Side-chain swaps in a minibinder against a halobacterial ATP-binding protein

The target is the NitT/TauT family transport system ATP-binding protein from Halobacteria.

Target sequence: MSRSQRSADATDSDDATLELRDIVKYYGKPGQGRVLVLDEIDLDVEPGSFVSLLGPSGCGKTTLMNVVAGLVEPTSGTMRRGGRDVTPDDLSSGYVFQEPRLLEWRTVAENIEFALQARDVPESEWDERIEKYLDMVGLLSDADNYPSRLSGGMKQRVAIARALAIEPEMLLMDEPFSSLDEITAGDLREELLEIWREEDMTVLFVTHDINEAVFLSDYIYMMNEVGEMFARRDVDIERPRHYDDPAVAERETELYTEFHEQVVS

Starting minibinder sequence: SFQEKLKKLADKAGRKAELEIKIAEEKGEEINFKKIYKKVIKAVEEEVDDDDDEESEELIEEVKIFLKFLLL

This is the structural model for those sequences.
């Protein structure tokens, strides 16, 4: 009797797709040489999915992610969820920058604490969340270290833990592994996928690296150098994935050819 | 480089925000993160205000993004 009622109540937060439509962004003022960065962009982010924005450096993919995050106001366009207009304030997102941007005068634990405080997480929950998310990224023993004691990979793990500690609906990541050596970056990608699966998260991931996009993603949005979204492609490879998997290599080759025909032309 | 300039400016902005938080805590006041954001951004804009080139506007925008993330 009670089991069927519990199953019906197992649904968590809003499971509707986040839909961006006709997103336009200019920088600069009219009449002073403004620059078009986003050209009528459409984007769908399905709940629980891992989605990549793939494009060349400077193409507007970071700007688009910042529109989703509410950090950049679009010139025009709409954002909807469940058939309703939403604002960035209606969304809860964690953000991981390309550079970790840790507070250098605070410890690892205090960097996470700052985010909890700023997002009005009850103080009674701070110690538990700090412990949970530092443990999740393998840095619990480093909680009292300052960022200057950390490697680049460890700093990004702190930034990931900081973003996760507010328990966001969506994790937004801007080329988070691009400045790291390939072994460290590979380890972090595998750990990110474990976290994504275990926490049943939605991830939006900005990259210029097609190998990374194919390894991580359920589907990939492709942008060209003039701020246009020209494709959405499903990856369709069963998980778990490995870089030496022939299916991964084959998909990378297929998408690489398509991407470069549109971007280089 | 731009990233070096951005890091220095963002670090400076972050330290100003931390100072404002500590001042509020020492006074026993509730921290007003929106007010702190506006105050810190004003200082950042004044530091680069007379440069009307694209790099200065981009630096300010990136620092705004960082400060919104940090405080809001």
């Amino acid at each position: 009797m009670s089991r069927s009622q519990r199953s019906a109540d197992a649904t968590d937060s809003d499971d509707a797709t986040l839909e961006l439509r006709d997103i336009v962004k200019y920088y600069g003022k009219p009449g002073q040489g403004r620059v078009l960065v986003l050209d009528e962009i459409d984007l769908d982010v399905e709940p629980g999915s891992f989605v990549s924005l793939l494009g060349p450096s400077g193409c507007g993919k970071t700007t688009l992610m910042n529109v989703v995050a509410g950090l950049v106001e679009p010139t025009s366009g709409t954002m909807r969820r469940g058939g309703r207009d939403v604002t960035p304030d209606d969304l809860s997102s964690g953000y991981v920058f390309q550079e970790p941007r840790l507070l250098e005068w605070r410890t690892v634990a205090e960097n996470i604490e700052f985010a909890l405080q700023a997002r009005d997480v009850p103080e009674s929950e701070w110690d538990e969340r700090i412990e949970k998310y530092l443990d999740m990224v393998g840095l619990l023993s480093d909680a009292d270290n300052y960022p200057s004691r950390l490697s680049g990979g460890m700093k990004q793990r702190v930034a990931i833990a900081r973003a996760l500690a507010i328990e966001p609906e969506m994790l937004l990541m801007d080329e988070p592994f691009s400045s790291l050596d390939e072994i460290t970056a590979g380890d972090l990608r595998e750990e990110l996928l474990e976290i994504w699966r275990e926490e049943d998260m939605t991830v939006l991931f900005v990259t210029h690296d097609i190998n990374e996009a194919v390894f991580l993603s359920d589907y990939i949005y492709m942008m060209n150098e003039v701020g246009e979204m020209f494709a959405r492609r499903d990856v369709d490879i069963e998980r778990p994935r490995h870089y030496d998997d022939p299916a991964v290599a084959e998909r990378e080759t297929e998408l690489y050819t398509e991407f470069h025909e549109q971007v280089v032309s | 480089s731009f990233q070096e300039k951005l890091k220095k400016l963002a670090d400076k902005a972050g330290r100003k925000a931390e100072l404002e938080i500590k001042i509020a805590e020492e006074k026993g006041e509730e921290i007003n993160f929106k007010k702190i954001y506006k105050k810190v951004i004003k200082a950042v804009e004044e530091e680069v205000d007379d440069d009307d080139d694209e790099e200065s506007e981009e630096l300010i925008e990136e620092v705004k993004i960082f400060l919104k993330f940090l405080l809001l």

Every structure and binding outcome here is a computed prediction, not a measurement.

Trial 1. E18K+I31V is expected to be a much weaker binder than the starting design, which serves as the baseline until a variant beats it. Glu18, on the binder's first helix, lies against target Trp105 and forms a salt bridge with target Arg106, while the binder's loop residue Ile31 only grazes target Gln117. The variant cannot be placed reliably on the target. A lysine facing an arginine is a plausible cause, but this trial cannot separate the two swaps, and both are dropped.

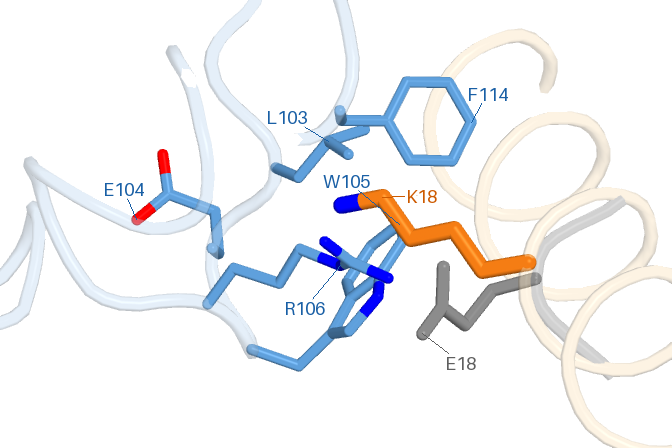
E18K near target Trp105 and Arg106, with the variant laid onto the earlier design's pose, the old side chain gray, the new one orange and target residues blue. Here and below, any dashes link polar atoms that lie close in one sampled model; the text counts only contacts that most of the models share.

Trial 2. With F66I, computed binding goes down. Phe66, on the binder's third helix, rests against target Arg101, and the isoleucine variant has no dependable modelled position. A flat aromatic ring can lie along an arginine side chain in a way that a branched aliphatic group may not match. Phe66 stays.

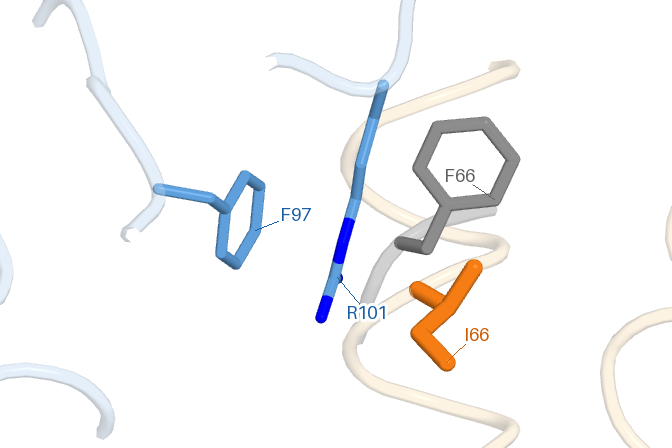
F66I beside target Phe97 and Arg101.

Trial 3. K7D comes out ahead in the prediction and becomes the baseline. Lys7, on the binder's first helix, brushes target Glu104, whereas Asp7 brushes target Arg101. Elsewhere, the backbone of binder Phe69 gains a hydrogen bond to target Arg119. A negative charge may suit the neighborhood of Arg101, though the direct contact is too light to explain the gain with certainty.

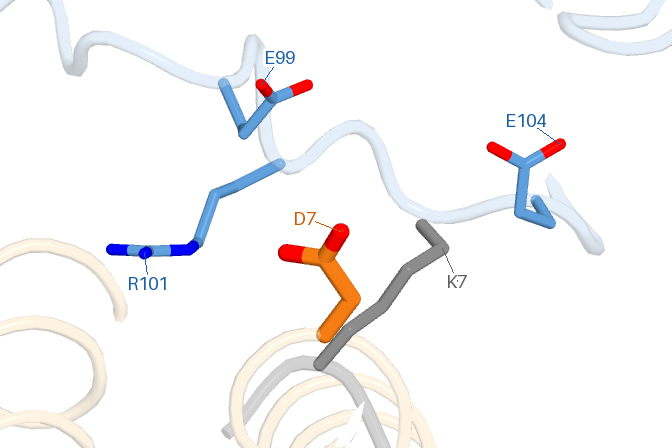
K7D with target Glu99, Arg101 and Glu104.

Trial 4. K68L is predicted to destabilize the complex severely. Lys68, on the binder's third helix, both leans on target Leu71 and donates a hydrogen bond to its backbone. Leucine keeps the nonpolar character of the lysine stem but has no donor at its tip, which may be why no convincing complex emerges. The baseline keeps its lysine.

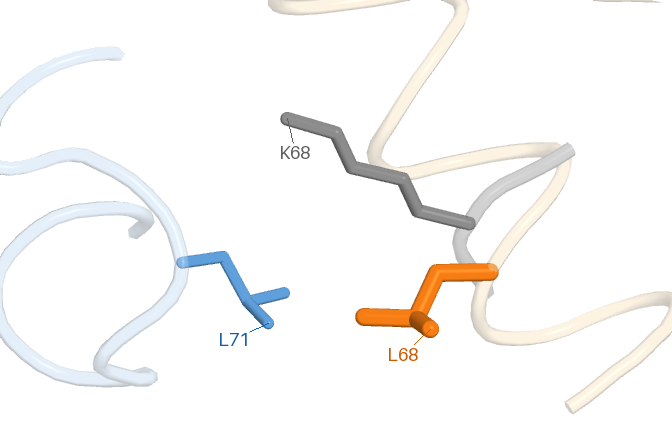
K68L next to target Leu71.

Trial 5. For E18R, the predicted effect is strongly negative, and the swap is discarded. Binder Glu18 pairs with target Arg106, so an arginine here would replace attraction with repulsion, although the variant's placement is too uncertain to show this. Position 18 changes alone this time, supporting the idea that the charge reversal could have been enough to account for trial 1.

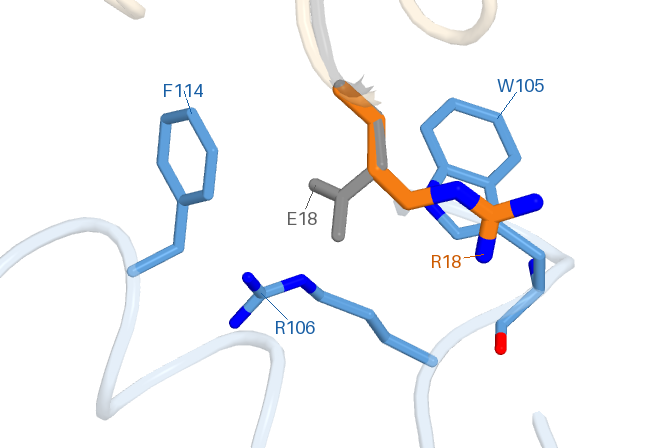
E18R, laid onto the earlier design's pose, with target Trp105, Arg106 and Phe114.

Trial 6. L72T comes out behind in the prediction. Leu72, the binder's last residue, sits just beyond the third helix and makes only glancing contact with target Arg119. Threonine skims both Ala118 and Arg119 of the target, but the hydrogen bond from binder Lys68 to the backbone of target Leu71 disappears. The cost may therefore be indirect, arising from a shift at the end of the helix. Leu72 is retained.

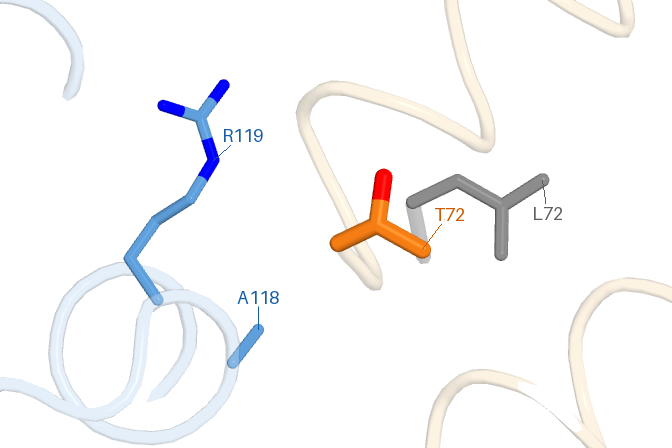
L72T near target Ala118 and Arg119.

Trial 7. Computed binding drops sharply with F66V, so the baseline is unchanged. Valine takes away the binder's ring against target Arg101, and the model finds no trustworthy arrangement for the complex. Like isoleucine, valine branches close to the backbone and is less comfortable in a helix, but it is smaller still. The two results suggest that position 66 needs reach and a broad face.

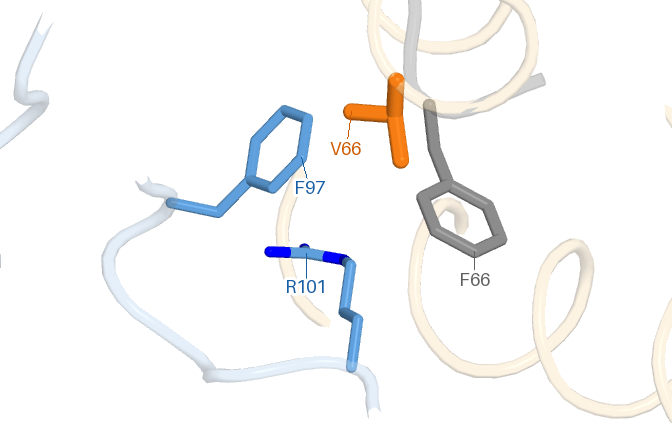
F66V with target Phe97 and Arg101.

Trial 8. L70M is expected to be a far weaker binder. Leu70, on the binder's third helix, nestles against target Leu103 and Phe114, and with methionine the binding geometry becomes uncertain. Both side chains are hydrophobic, but methionine is longer, unbranched and more flexible. This patch seems to select for shape as well as nonpolar character, and the leucine remains.

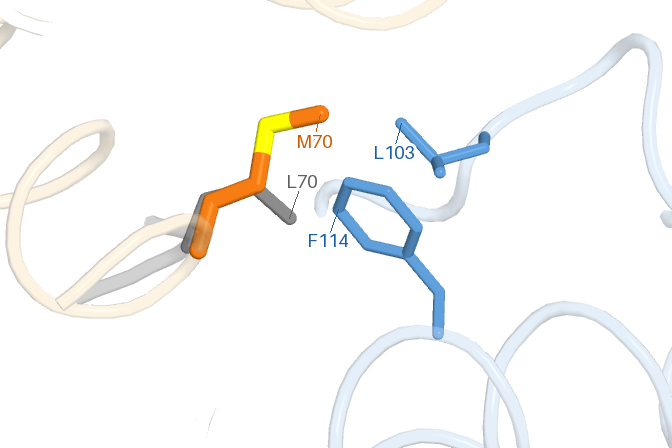
L70M beside target Leu103 and Phe114.

Trial 9. The predicted effect of F69L is large and negative. Phe69, on the binder's third helix, contacts target Tyr95, Phe97 and Arg162, and its backbone hydrogen-bonds to target Arg119. The leucine variant yields no reliable pose from which to read new contacts. Its branched, nonplanar end may fit poorly against the target's aromatic rings. The swap is not kept.

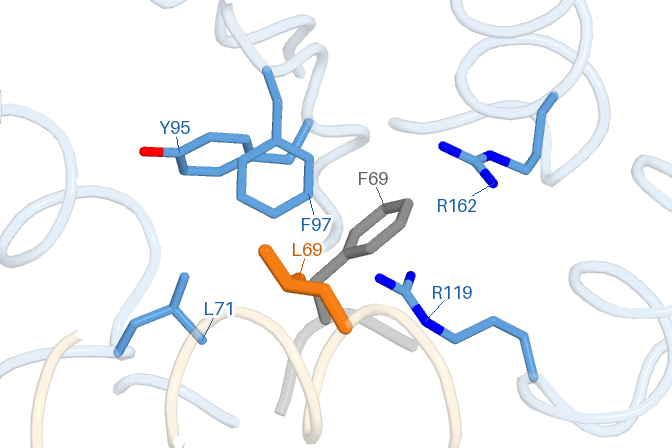
F69L among target Leu71, Tyr95, Phe97, Arg119 and Arg162.

Trial 10. L70Y falls far behind the baseline in the prediction and is set aside. Tyrosine brings a bulky ring and a hydroxyl to the spot where binder Leu70 meets target Leu103 and Phe114, and the complex can no longer be modelled with confidence. Together with the methionine result, this suggests a snug site that tolerates little departure from leucine's shape.

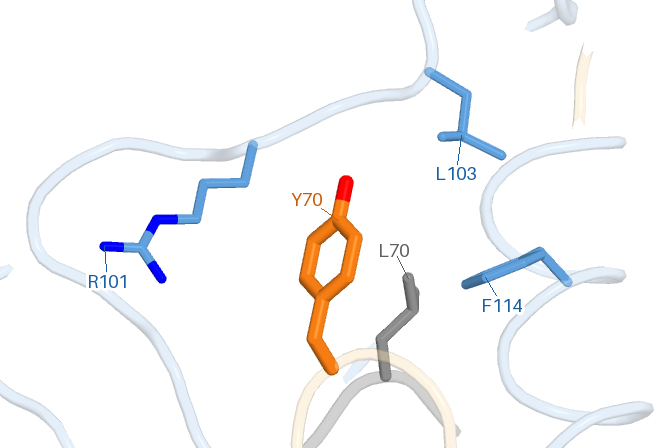
L70Y with target Arg101, Leu103 and Phe114.

Trial 11. F69H is predicted to destabilize the complex. Binder His69 still lies against target Tyr95 and Phe97, and it adds a hydrogen bond to the Tyr95 backbone. However, it gives up the contact with target Arg162 and the backbone hydrogen bond to target Arg119. The new polar interaction apparently does not make up for what is lost, and the baseline stands.

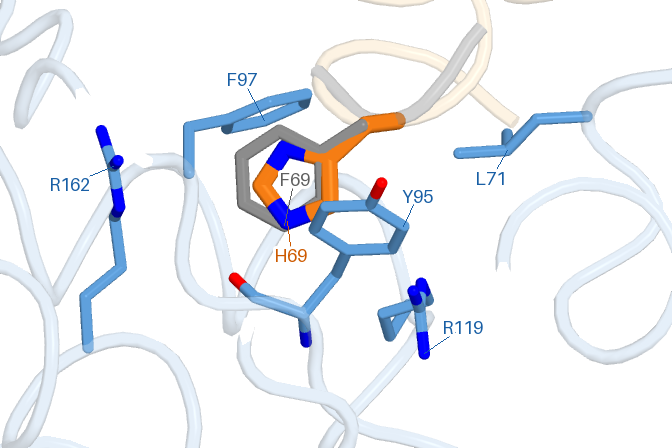
F69H among target Leu71, Tyr95, Phe97, Arg119 and Arg162.

Trial 12. With R15L, computed binding goes down steeply. Arg15, on the binder's first helix, lies against target Trp105, while the leucine variant has no well-defined position on the target. Arginine offers an indole ring both a long stem and a flat, positively charged end, and a shorter hydrophobic group probably cannot replace that combination. Arg15 stays in place.

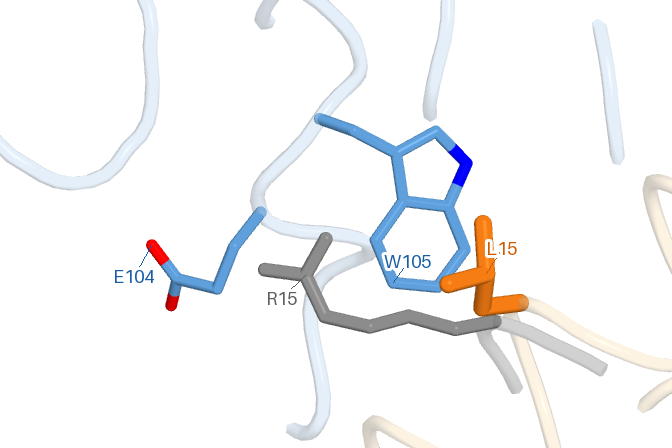
R15L near target Glu104 and Trp105.

Trial 13. The prediction for E61K is negative. Glu61, on the binder's third helix, has no consistent contact with the target, whereas Lys61 reaches target Tyr27. At the same time, binder Phe69 loses its backbone hydrogen bond to target Arg119. As with F69H, a new contact comes at the expense of that bond, hinting that it marks a well-seated helix. The swap is not carried forward.

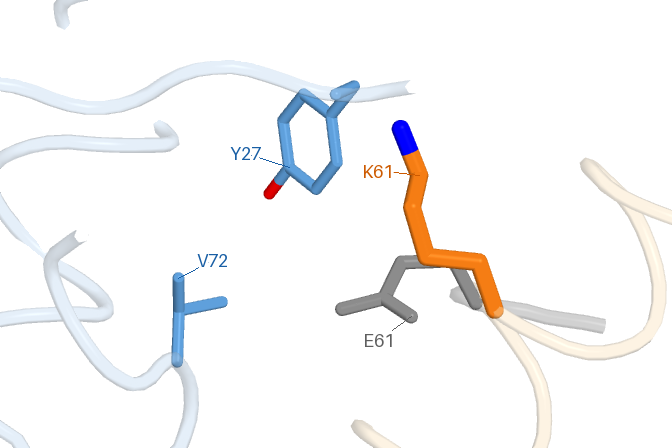
E61K with target Tyr27 and Val72.

Trial 14. E18D+F66Y is predicted to stabilize the complex, and both swaps enter the baseline. Binder Asp18 preserves the salt bridge with target Arg106, and also rests on target Trp105 and hydrogen-bonds to it. Binder Tyr66 keeps the contact with target Arg101 and extends to target Phe97. Each swap retains the feature that earlier ones removed, the negative charge at 18 and the ring at 66. Neither is tested alone, so the credit belongs to the pair.

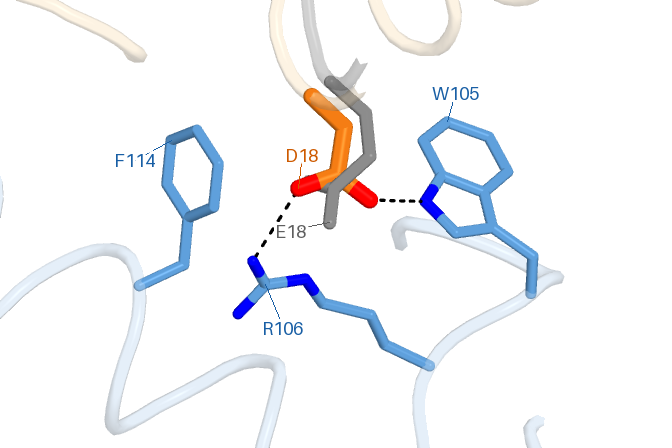
E18D with target Trp105, Arg106 and Phe114.

Trial 15. F33Y+F69L is expected to be a much weaker binder, and neither swap is kept. Phe33, on the binder's second helix, lies on target Gln117 and Ala118. Tyr33 keeps the Ala118 contact but trades packing on Gln117 for a hydrogen bond to its backbone. Binder Leu69 still meets target Leu71, Tyr95 and Phe97, but loses the contact with target Gly94 and the backbone bond to target Arg119. Binder Lys22 also ends up near the like-charged target Arg106. Since F69L fared badly alone on an earlier baseline, F33Y cannot be judged from this result.

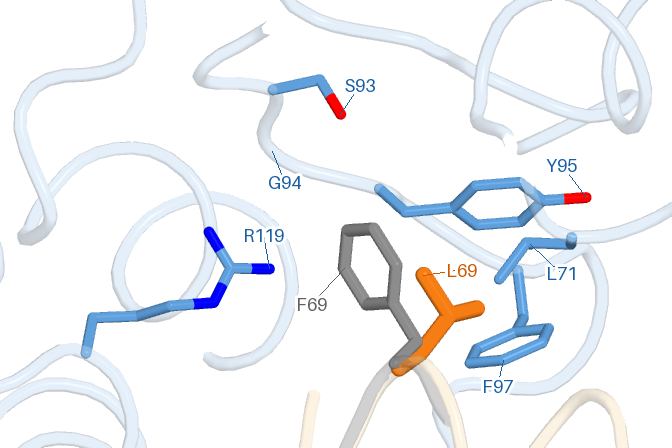
F69L with target Leu71, Ser93, Gly94, Tyr95, Phe97 and Arg119.

Trial 16. D11V lowers computed binding substantially. Asp11, on the binder's first helix, only skims target Glu104 and Trp105, and Val11 skims Trp105 alone. The larger changes lie elsewhere: binder Asp7 loses the salt bridge it makes with target Arg101 in the current baseline, and binder Phe69 loses contact with target Leu71. Valine is less suited to helices and may disturb how this one sits, but the local contacts do not explain so large a drop. Asp11 is kept.

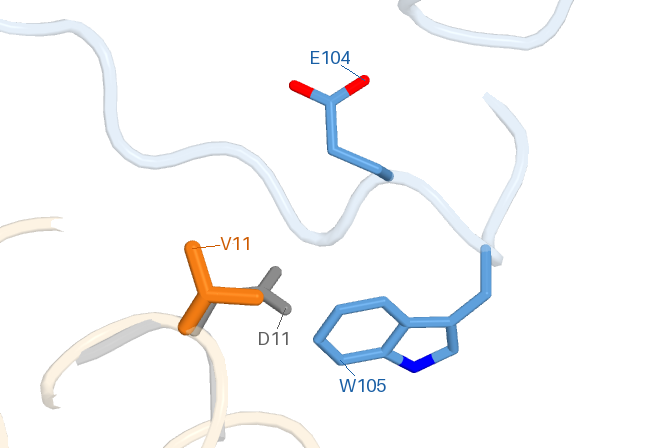
D11V beside target Glu104 and Trp105.

Trial 17. F69N is expected to be a stronger binder and takes over as the baseline. Binder Asn69 no longer touches target Gly94, but it maintains the contacts with target Leu71, Tyr95 and Phe97 and the backbone hydrogen bond to target Arg119. Binder Glu61 now reaches target Tyr27, while binder Tyr66 loses contact with target Phe97. A ring is evidently not required at position 69. Unlike leucine and histidine, the small, flat amide may fit without pulling the backbone away from Arg119.

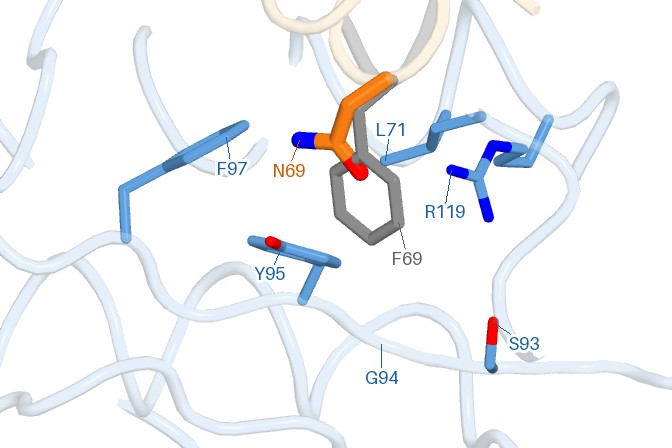
F69N with target Leu71, Ser93, Gly94, Tyr95, Phe97 and Arg119.

Trial 18. With I21V, computed binding goes up, and the swap is kept. Val21, on the binder's first helix, contacts target Phe114 just as Ile21 does, with one carbon fewer. Nearby, binder Asp18 gives up its hydrogen bond to target Trp105 and its packing on Trp105 and Phe114, settling against target Leu103 and Arg106 instead. Binder Asp7 comes close to the like-charged target Glu99. The smaller side chain may let the helix sit more comfortably, though these mixed changes offer no clear explanation.

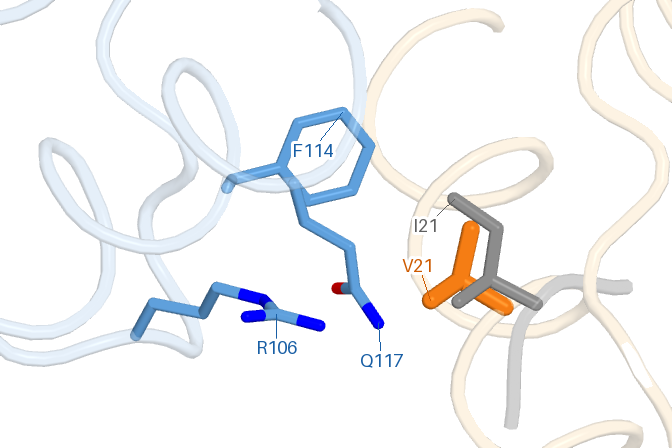
I21V with target Arg106, Phe114 and Gln117.

The design from trial 18 is the best overall, carrying K7D+E18D+I21V+F66Y+F69N. It is expected to be a much stronger binder than the starting design, and its interface is modelled with confidence. In this model, binder Tyr66 again touches target Phe97, and binder Asn69 hydrogen-bonds to target Arg119 through its side chain as well as its backbone.

Final sequence: SFQEKLDKLADKAGRKADLEVKIAEEKGEEINFKKIYKKVIKAVEEEVDDDDDEESEELIEEVKIYLKNLLL

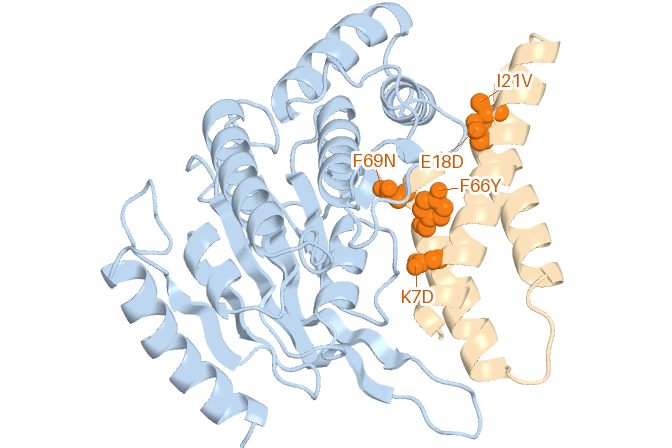
The whole final complex, with the target pale blue, the binder pale orange and the side chains that differ from the start as orange spheres.

On the binder's first helix, the predictions favor acidic residues at positions 7 and 18, facing target Arg101 and Arg106, with arginine at 15 against target Trp105 and a compact valine at 21 against target Phe114. On the third helix, they favor an aromatic ring at 66 over target Arg101, lysine at 68 to bond with the backbone of target Leu71, and leucine at 70 against target Leu103 and Phe114. At 69 they prefer asparagine, which fits against target Tyr95 and Phe97 while bonding to target Arg119. Binder Glu25, Phe33, Ile65 and Leu71 also contribute contacts in the final model, but none is varied alone, so their ideal side chains remain open.

The predictions argue against a positive charge at binder position 18, aliphatic side chains that branch near the backbone at 66, methionine or tyrosine at 70, and leucine at 15, 68 or 69. They also disfavor His69, Val11, Lys61 and Thr72 in the binder, each of which coincides with the loss of a hydrogen bond or salt bridge. Overall, they favor matching the target's arginines and fitting its hydrophobic patches closely, while preserving the hydrogen bonds that hold the end of the binder's third helix to target Leu71 and Arg119.